The target was phosphohistidine phosphatase from Flavobacterium.

Target sequence: MKFKLSLIRHAKSSWEFPLDDRLRPLNERGIANAEKMRIALIREQCIPQKVYTSPAVRARTTAKIIMENQEASFPILEIAEELYTFEANNLERFVKKMNPKFSSVFLFGHNNAITDFVNKFGDLFIPNVPTAGWVTIEFEAESWAAITKGKTIRFITPSAL

Starting minibinder: MKKLTEKDIKDIASYARQAKKNLFRYLASDDKESRKDLSDDIIHYLGYIEYVITGKKPPGPAV

Predicted complex (target, then binder):
């Protein structure tokens, strides 16, 4: 079976206020770049079956902007506490527990969990996934739990648009 | 300076680890855009560590 995993790093966030890290909002550049990525997603004609996001405000806001105005059958955005992590091992654990009935999934999360994950599981070395960067890996496996190395089929960034 | 909780200590350790990872990637990278992104994140991780310890907004560039 083929599984497609899209990992999107949250857009640029603000340090203007001494907030809890979970509460740090997007800055103006981050909002603009997330809007560029919304347009890119539409052009790619990519419609996931499931979307998960970190509970962090910056990740939830990025997901809301990028996934806005998707066509019919857009899945409900689900907040997953486990996606608030900077470590690829925790991200891997979450990915391997996903329901295999969803074969096309978007995750909104954090570095360096994302950069480390895509270098472990993809076939393209990516030195750094920038804010609002979008990587898709395609896996051939029996389930999410059984994934190994996949093929990196997409890497799109706001600066390349 | 506030009294550090178990969560604060865990967060500090995580931010320090991420700053170190970014530094290694920065030193290994020739790409100007990637180097800028990595160094901005290092500054932010270190700034947040300072904030958690002192409760004061860290010094650094406005973003």
């Amino acid at each position: 079976m083929k599984f497609k995993l899209s990992l999107i790093r949250h857009a640029k966030s603000s340090w203007e206020f001494p907030l809890d890290d979970r509460l740090r909002p997007l800055n103006e550049r981050g909002i603009a770049n997330a809007e560029k990525m919304r347009i890119a997603l539409i052009r790619e004609q990519c419609i996931p079956q499931k979307v998960y996001t970190s509970p962090a405000v910056r990740a939830r806001t990025t997901a809301k902007i990028i996934m806005e105005n998707q066509e019919a059958s857009f899945p409900i955005l689900e907040i997953a506490e486990e996606l608030y992590t900077f470590e690829a091992n925790n991200l891997e654990r979450f990915v391997k527990k996903m329901n295999p009935k969803f074969s096309s999934v978007f995750l909104f999360g954090h570095n360096n969990a994302i950069t480390d994950f895509v270098n472990k599981f993809g076939d393209l070395f990516i030195p750094n996934v920038p804010t609002a960067g979008w990587v898709t890996i395609e896996f051939e496996a029996e389930s999410w739990a059984a994934i190994t190395k996949g093929k990196t089929i997409r890497f799109i960034t706001p600066s390349a648009l | 300076m506030k009294k550090l909780t178990e969560k604060d200590i865990k967060d500090i350790a995580s931010y320090a680890r991420q700053a170190k990872k970014n530094l290694f990637r920065y030193l290994a990278s020739d790409d100007k855009e990637s180097r800028k992104d990595l160094s901005d994140d290092i500054i932010h991780y270190l700034g947040y560590i300072e904030y958690v310890i002192t409760g004061k907004k860290p010094p650094g560039p406005a973003v």

All structures and outcomes described here were predicted by computation, and none was measured.

The first step made the swap K57I in the binder's C-terminal loop, where Lys57 only grazed the target's Trp15 and Glu16. The variant was about level by the score, so the starting design remained the baseline. Ile57 made no lasting contact with the target. Elsewhere, binder Ser14 and Tyr45 picked up contacts and binder Arg25 left target Thr115, with no evident net effect.

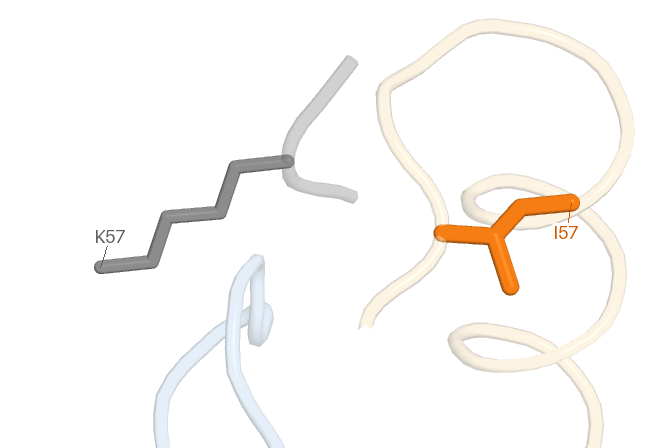
K57I, with the old binder laid onto the new pose, the old side chain gray and the new one orange; target residues, blue in close-ups, are too distant to be drawn here. Here and below, any dashes link polar atoms that lie close in one sampled model; some don't hold up in repeat predictions, and the text doesn't count them.

Step 2 made D41Q in the binder's second helix, where Asp41 formed a salt bridge with target Arg9. The swap was expected to help, and the variant became the baseline. Gln41 lay against Arg9 and hydrogen-bonded to target Asn128. Binder Tyr45 gained contacts with target Phe86 and the Asn112 backbone, while binder Ala62 met target Lys12 and binder Asp40 lost its salt bridge to that lysine. A longer side chain that can both donate and accept hydrogen bonds probably suited this polar site better than a short acid.

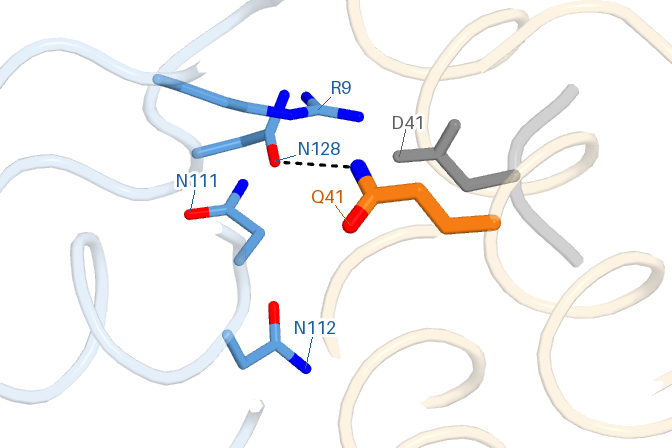
D41Q, with target Arg9, Asn111, Asn112 and Asn128.

Step 3 combined Y45V/V63E. In the second helix, Tyr45 rested on target Phe86 and hydrogen-bonded to the backbone of Asn111 and Asn112, while the binder's terminal Val63 only brushed the target around Lys12. The pair was far inferior by the score and was dropped. No reliable binding pose emerged. Loss of the tyrosine's contacts was a plausible cause, although this step did not separate the swaps.

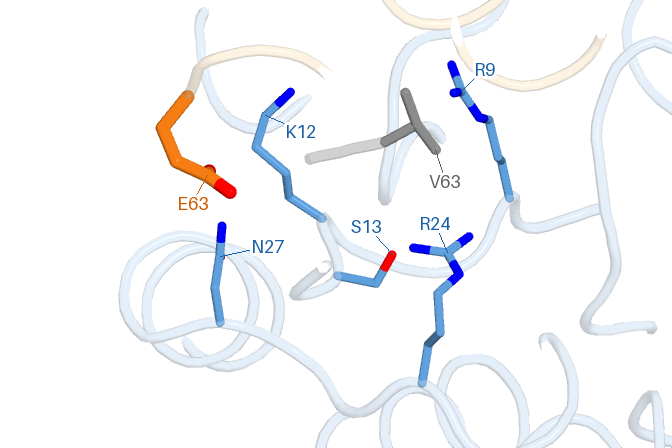
V63E, laid onto the earlier design's pose, with target Arg9, Lys12, Ser13, Arg24 and Asn27.

In step 4, Q41N shortened the binder glutamine that touched target Arg9 and Asn128. This was expected to hurt, and Gln41 stayed. The variant could not be placed on the target with confidence. Asparagine keeps the amide but is one methylene shorter, which suggested that reach mattered here.

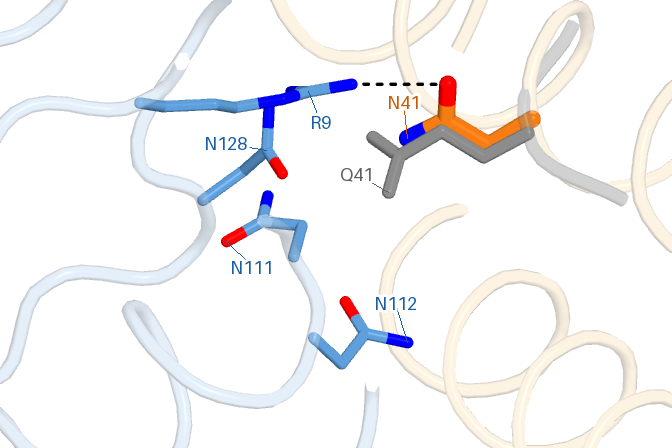
Q41N, with target Arg9, Asn111, Asn112 and Asn128.

Step 5 applied K57I to the current baseline, in which binder Lys57 lay against target Trp15 and near the like charge of Arg24. The score was essentially unchanged, and the swap was not kept. Ile57 again found no steady partner, so any relief from repulsion may have been offset by the lost packing.

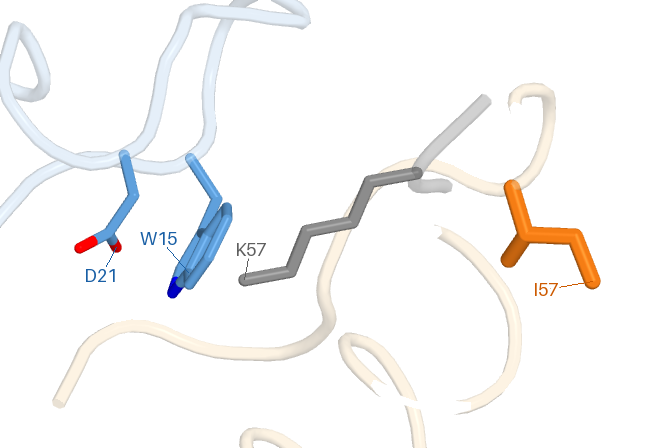
K57I, with target Trp15 and Asp21.

Step 6 introduced S14D in the binder's first helix, where Ser14 hydrogen-bonded to target Glu87. The swap was expected to hurt greatly and was discarded. The resulting pose was uncertain, but replacing a hydroxyl donor with a carboxylate probably set two negative charges against each other.

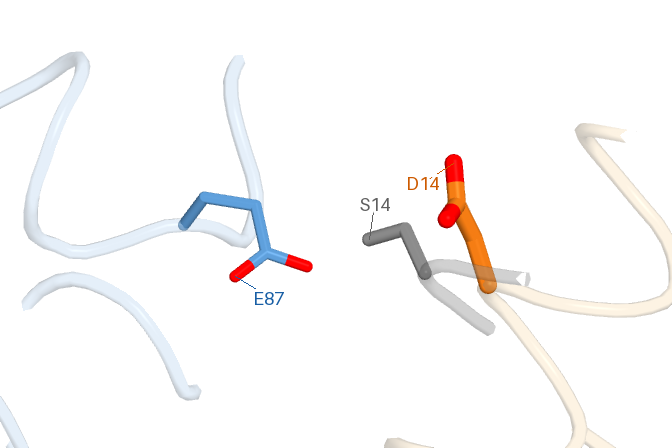
S14D, with target Glu87.

Step 7 made R25K further along that helix, where Arg25 hydrogen-bonded to target Asn112 and formed a salt bridge with Asp116. The variant was inferior by the score, so the arginine remained. Its contacts could not be assigned reliably. Because lysine retains the charge, the site likely favored the broad guanidinium group, which can engage both partners at once.

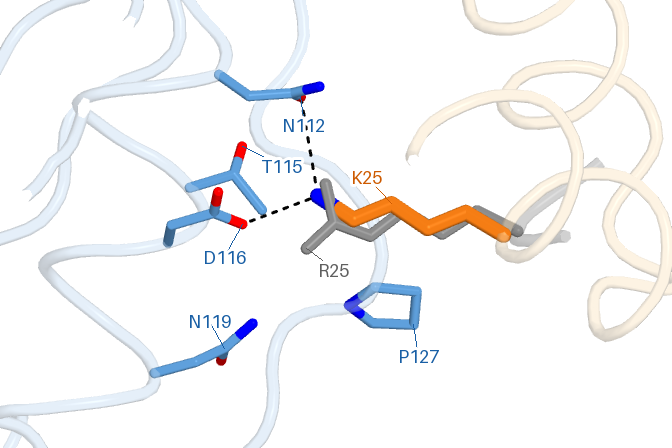
R25K, with target Asn112, Thr115, Asp116, Asn119 and Pro127.

In step 8, Y45S replaced the binder tyrosine that spanned target Phe86 and the backbone of Asn111 and Asn112. It was expected to hurt and was not adopted. No dependable pose was obtained. Serine keeps a hydroxyl, but without the ring it presumably could neither cover Phe86 nor reach the same backbone groups.

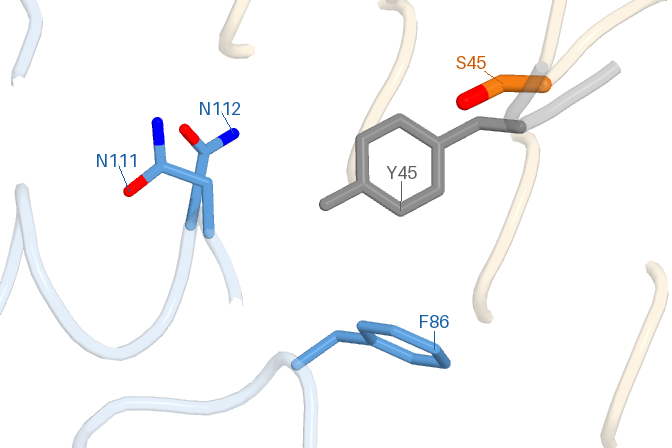
Y45S, with target Phe86, Asn111 and Asn112.

Step 9, Q41A, reduced the binder side chain that met target Arg9 and Asn128 to a methyl group. The result was far inferior by the score, and the baseline held. The binder's placement became unclear, probably because alanine offered little packing and no side-chain hydrogen bond.

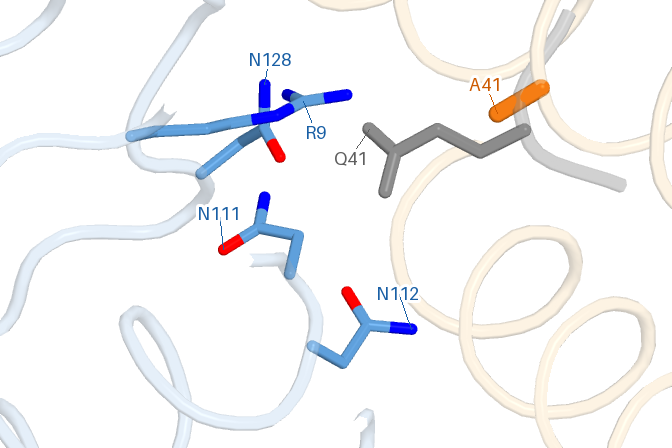
Q41A, with target Arg9, Asn111, Asn112 and Asn128.

Step 10 tried Q41L at the same site, beside target Arg9 and Asn128. This swap was expected to hurt severely and was also dropped. It gave no trustworthy pose. Leucine is close to glutamine in size but cannot satisfy polar neighbors, so the variants together suggested a need for both length and hydrogen bonding.

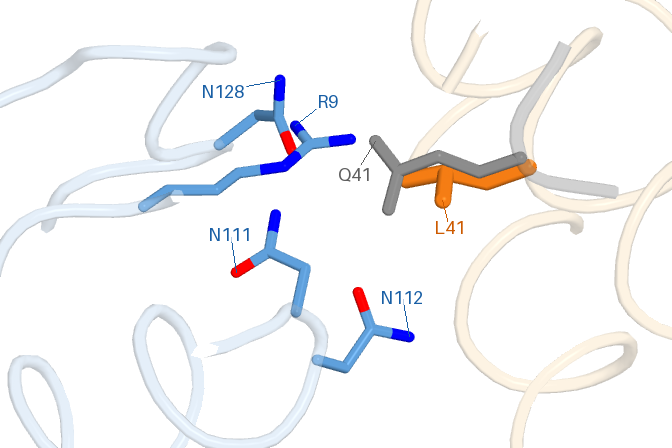
Q41L, with target Arg9, Asn111, Asn112 and Asn128.

Step 11 made Y45V alone, removing the phenol that contacted target Phe86, Asn111 and Asn112. The variant was far inferior by the score, and binder Tyr45 was retained. The pose was again unresolved. This swap was therefore sufficient for a large loss like that in step 3, although the effect of V63E remained unknown. Valine may have fared worse than serine because it lacks a hydroxyl as well as the ring, and branches close to the helix backbone.

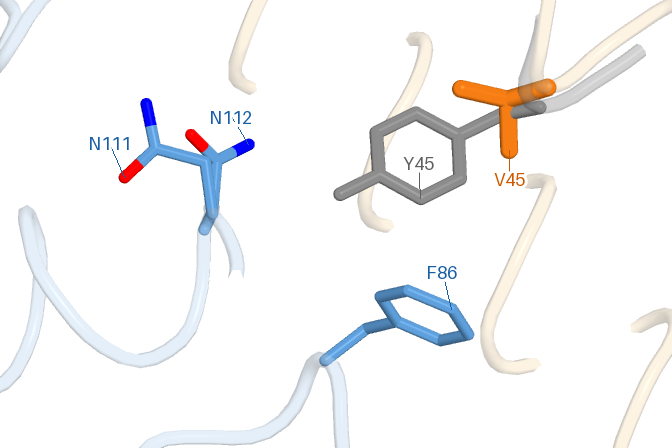
Y45V, with target Phe86, Asn111 and Asn112.

Step 12 paired R25S/A62Q. Binder Arg25 engaged target Asn112 and Asp116, and Ala62 in the binder's loop leaned on target Lys12. Together the swaps were expected to hurt, and neither was kept. The modelled complex was too uncertain to show new contacts. Loss of the arginine's interactions would agree with step 7, but A62Q could also have contributed.

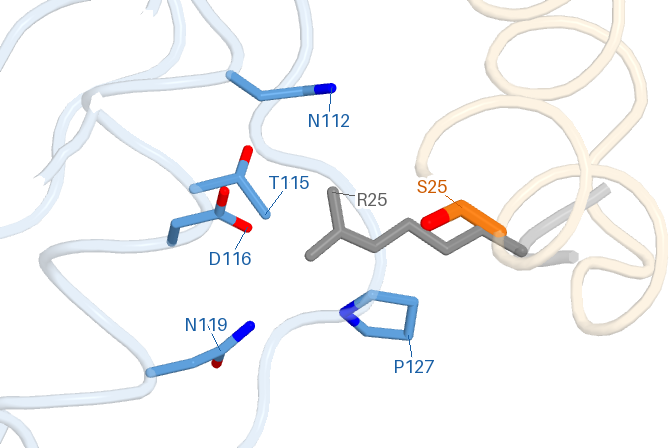
R25S, with target Asn112, Thr115, Asp116, Asn119 and Pro127.

Step 13 made Y48L in the second helix, where Tyr48 hydrogen-bonded to target Asp21 and Arg58 and sat against Asp21 and Phe86. The variant was far superior by the score and became the baseline. Leu48 preserved the packing without the hydrogen bonds. Binder His44 exchanged its hydrogen bond to target Arg24 for one to Asp21, and binder Asp40 regained its salt bridge with target Lys12, while the binder's Lys57 and Ala62 came away from target Trp15 and Lys12. The smaller side chain may have let the helix settle more favorably against the target.

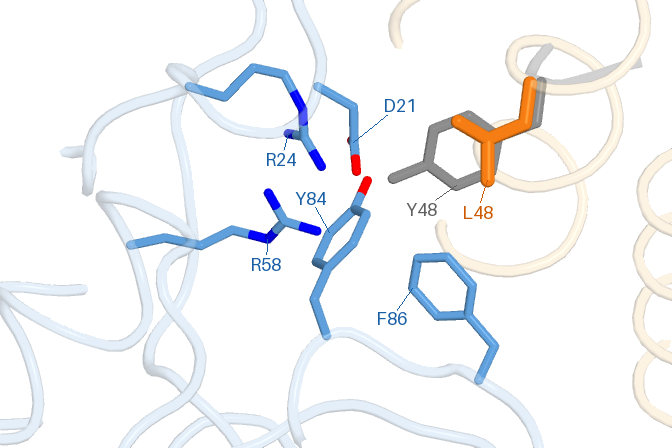
Y48L, with target Asp21, Arg24, Arg58, Tyr84 and Phe86.

Step 14 introduced Q18I/K21Y in the first helix. Gln18 hydrogen-bonded to target Glu87 and Asn112, and binder Lys21 formed a salt bridge with target Asp116. The pair was expected to hurt greatly and was rejected. No convincing pose was found. Hydrophobic replacements probably matched this acidic, polar patch poorly, though the share due to each swap was unknown.

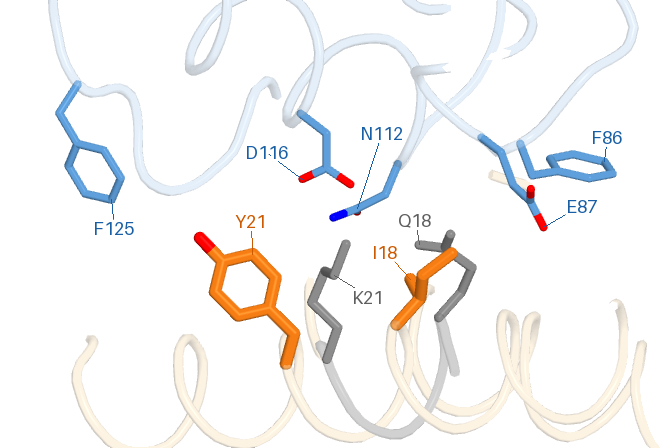
Q18I/K21Y, with target Phe86, Glu87, Asn112, Asp116 and Phe125.

In step 15, E33K reversed a charge early in the second helix, where Glu33 had only glancing contact with target Ser159. It was expected to make little difference, and the baseline stood. Lys33 touched the serine just as lightly, consistent with a position at the edge of the interface.

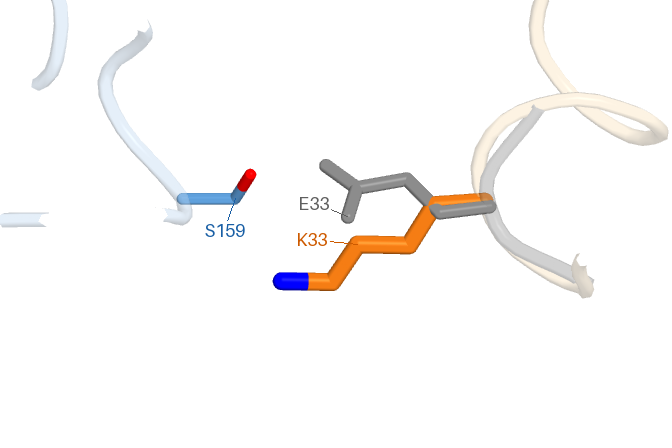
E33K, with target Ser159.

Step 16 returned to K57I, with binder Lys57 now resting on target Pro18. The variant was superior by the score and was carried forward. Ile57 packed against both Pro18 and Leu19 of the target. The same swap had been neutral twice, which suggested that after Y48L the loop lay where a hydrophobic side chain could use this nonpolar patch.

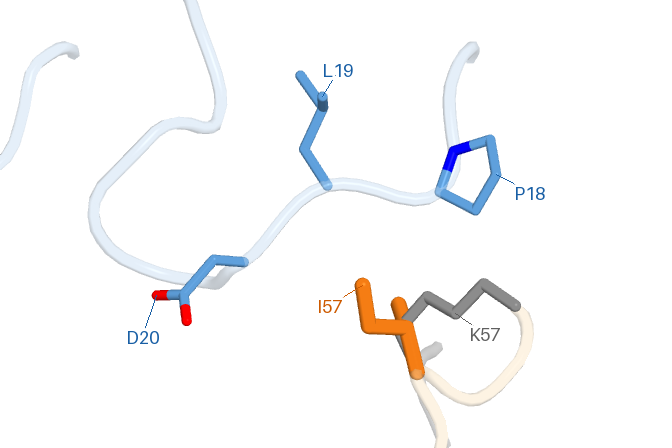
K57I, with target Pro18, Leu19 and Asp20.

Step 17 combined Q18N/S34M, one swap in each helix. In this baseline, binder Gln18 hydrogen-bonded to target Asn112, and binder Ser34 scarcely reached target Asn128. The pair was expected to help and joined the baseline. Asn18 hydrogen-bonded to target Glu87 as well as Asn112, while Met34 lay across target Pro127 and Asn128. A better placed amide, the added packing or both could have explained the gain, since neither swap was tested alone.

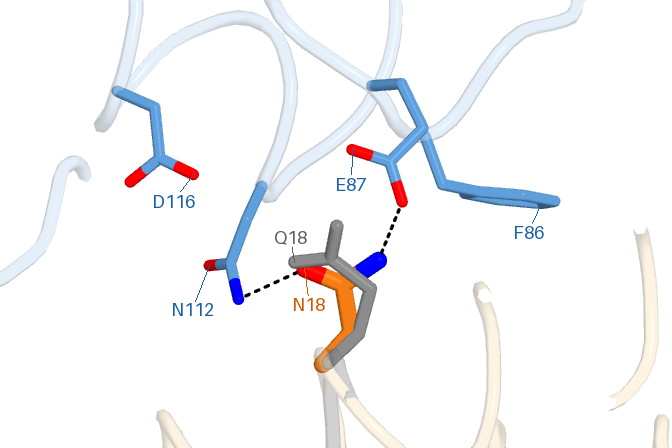
Q18N, with target Phe86, Glu87, Asn112 and Asp116.

Step 18 made D40E in the second helix, lengthening the acid that paired with target Lys12. The variant was roughly equal by the score and was not retained. Glu40 kept the salt bridge, and binder Lys36 came near the like charge of target Arg29. The flexible Lys12 side chain apparently accommodated either acid.

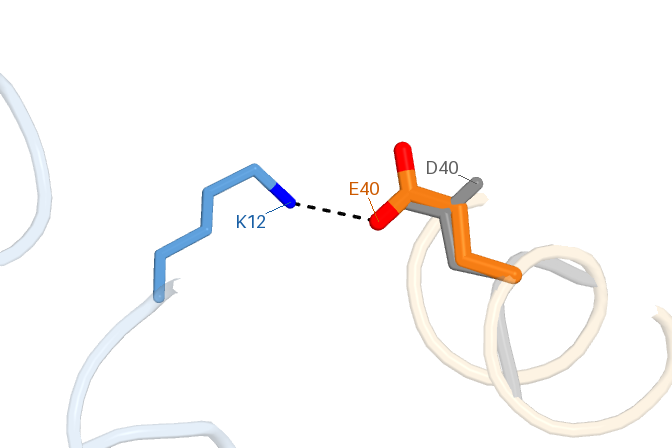
D40E, with target Lys12.

The best design overall was that of step 17, which carried Q18N/S34M/D41Q/Y48L/K57I. It was far superior to the start by the score, and its interface was predicted with confidence.

Final sequence: MKKLTEKDIKDIASYARNAKKNLFRYLASDDKEMRKDLSDQIIHYLGLIEYVITGKIPPGPAV

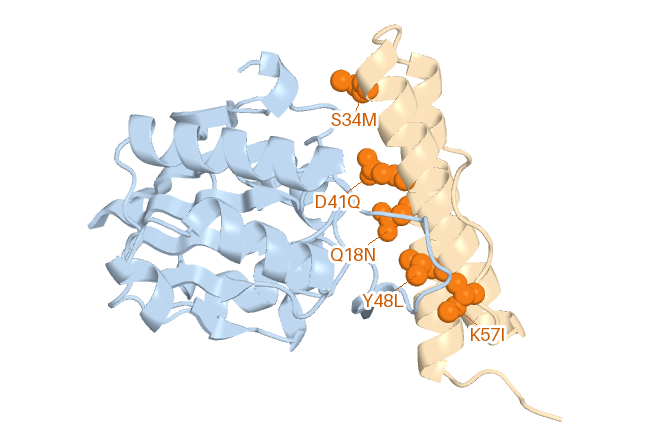
The whole final complex, with the target pale blue, the binder pale orange and the side chains that differ from the start as orange spheres.

On the binder's first helix, the predictions favored hydrogen-bond donors and positive charges facing target Glu87, Asn112 and Asp116. Binder Ser14, Arg17, Asn18, Lys21, Asn22 and Arg25 filled that role, with arginine preferred to lysine at position 25. On the second helix, they favored glutamine at 41 to span target Arg9 and Asn128, tyrosine at 45 to link target Phe86 with the nearby backbone, and leucine over tyrosine at 48. Binder Tyr15 and His44 also packed around Phe86, and acids at 37 and 40 paired with target Arg9 and Lys12. Isoleucine at 57 was favored once it could reach target Pro18 and Leu19, and methionine at 34 was favored together with asparagine at 18.

The predictions argued against an acid at binder position 14, a shorter or nonpolar residue at 41, a small residue at 45, and hydrophobic replacement of 18 and 21 together. They were largely indifferent to the charge at 33 and the length of the acid at 40.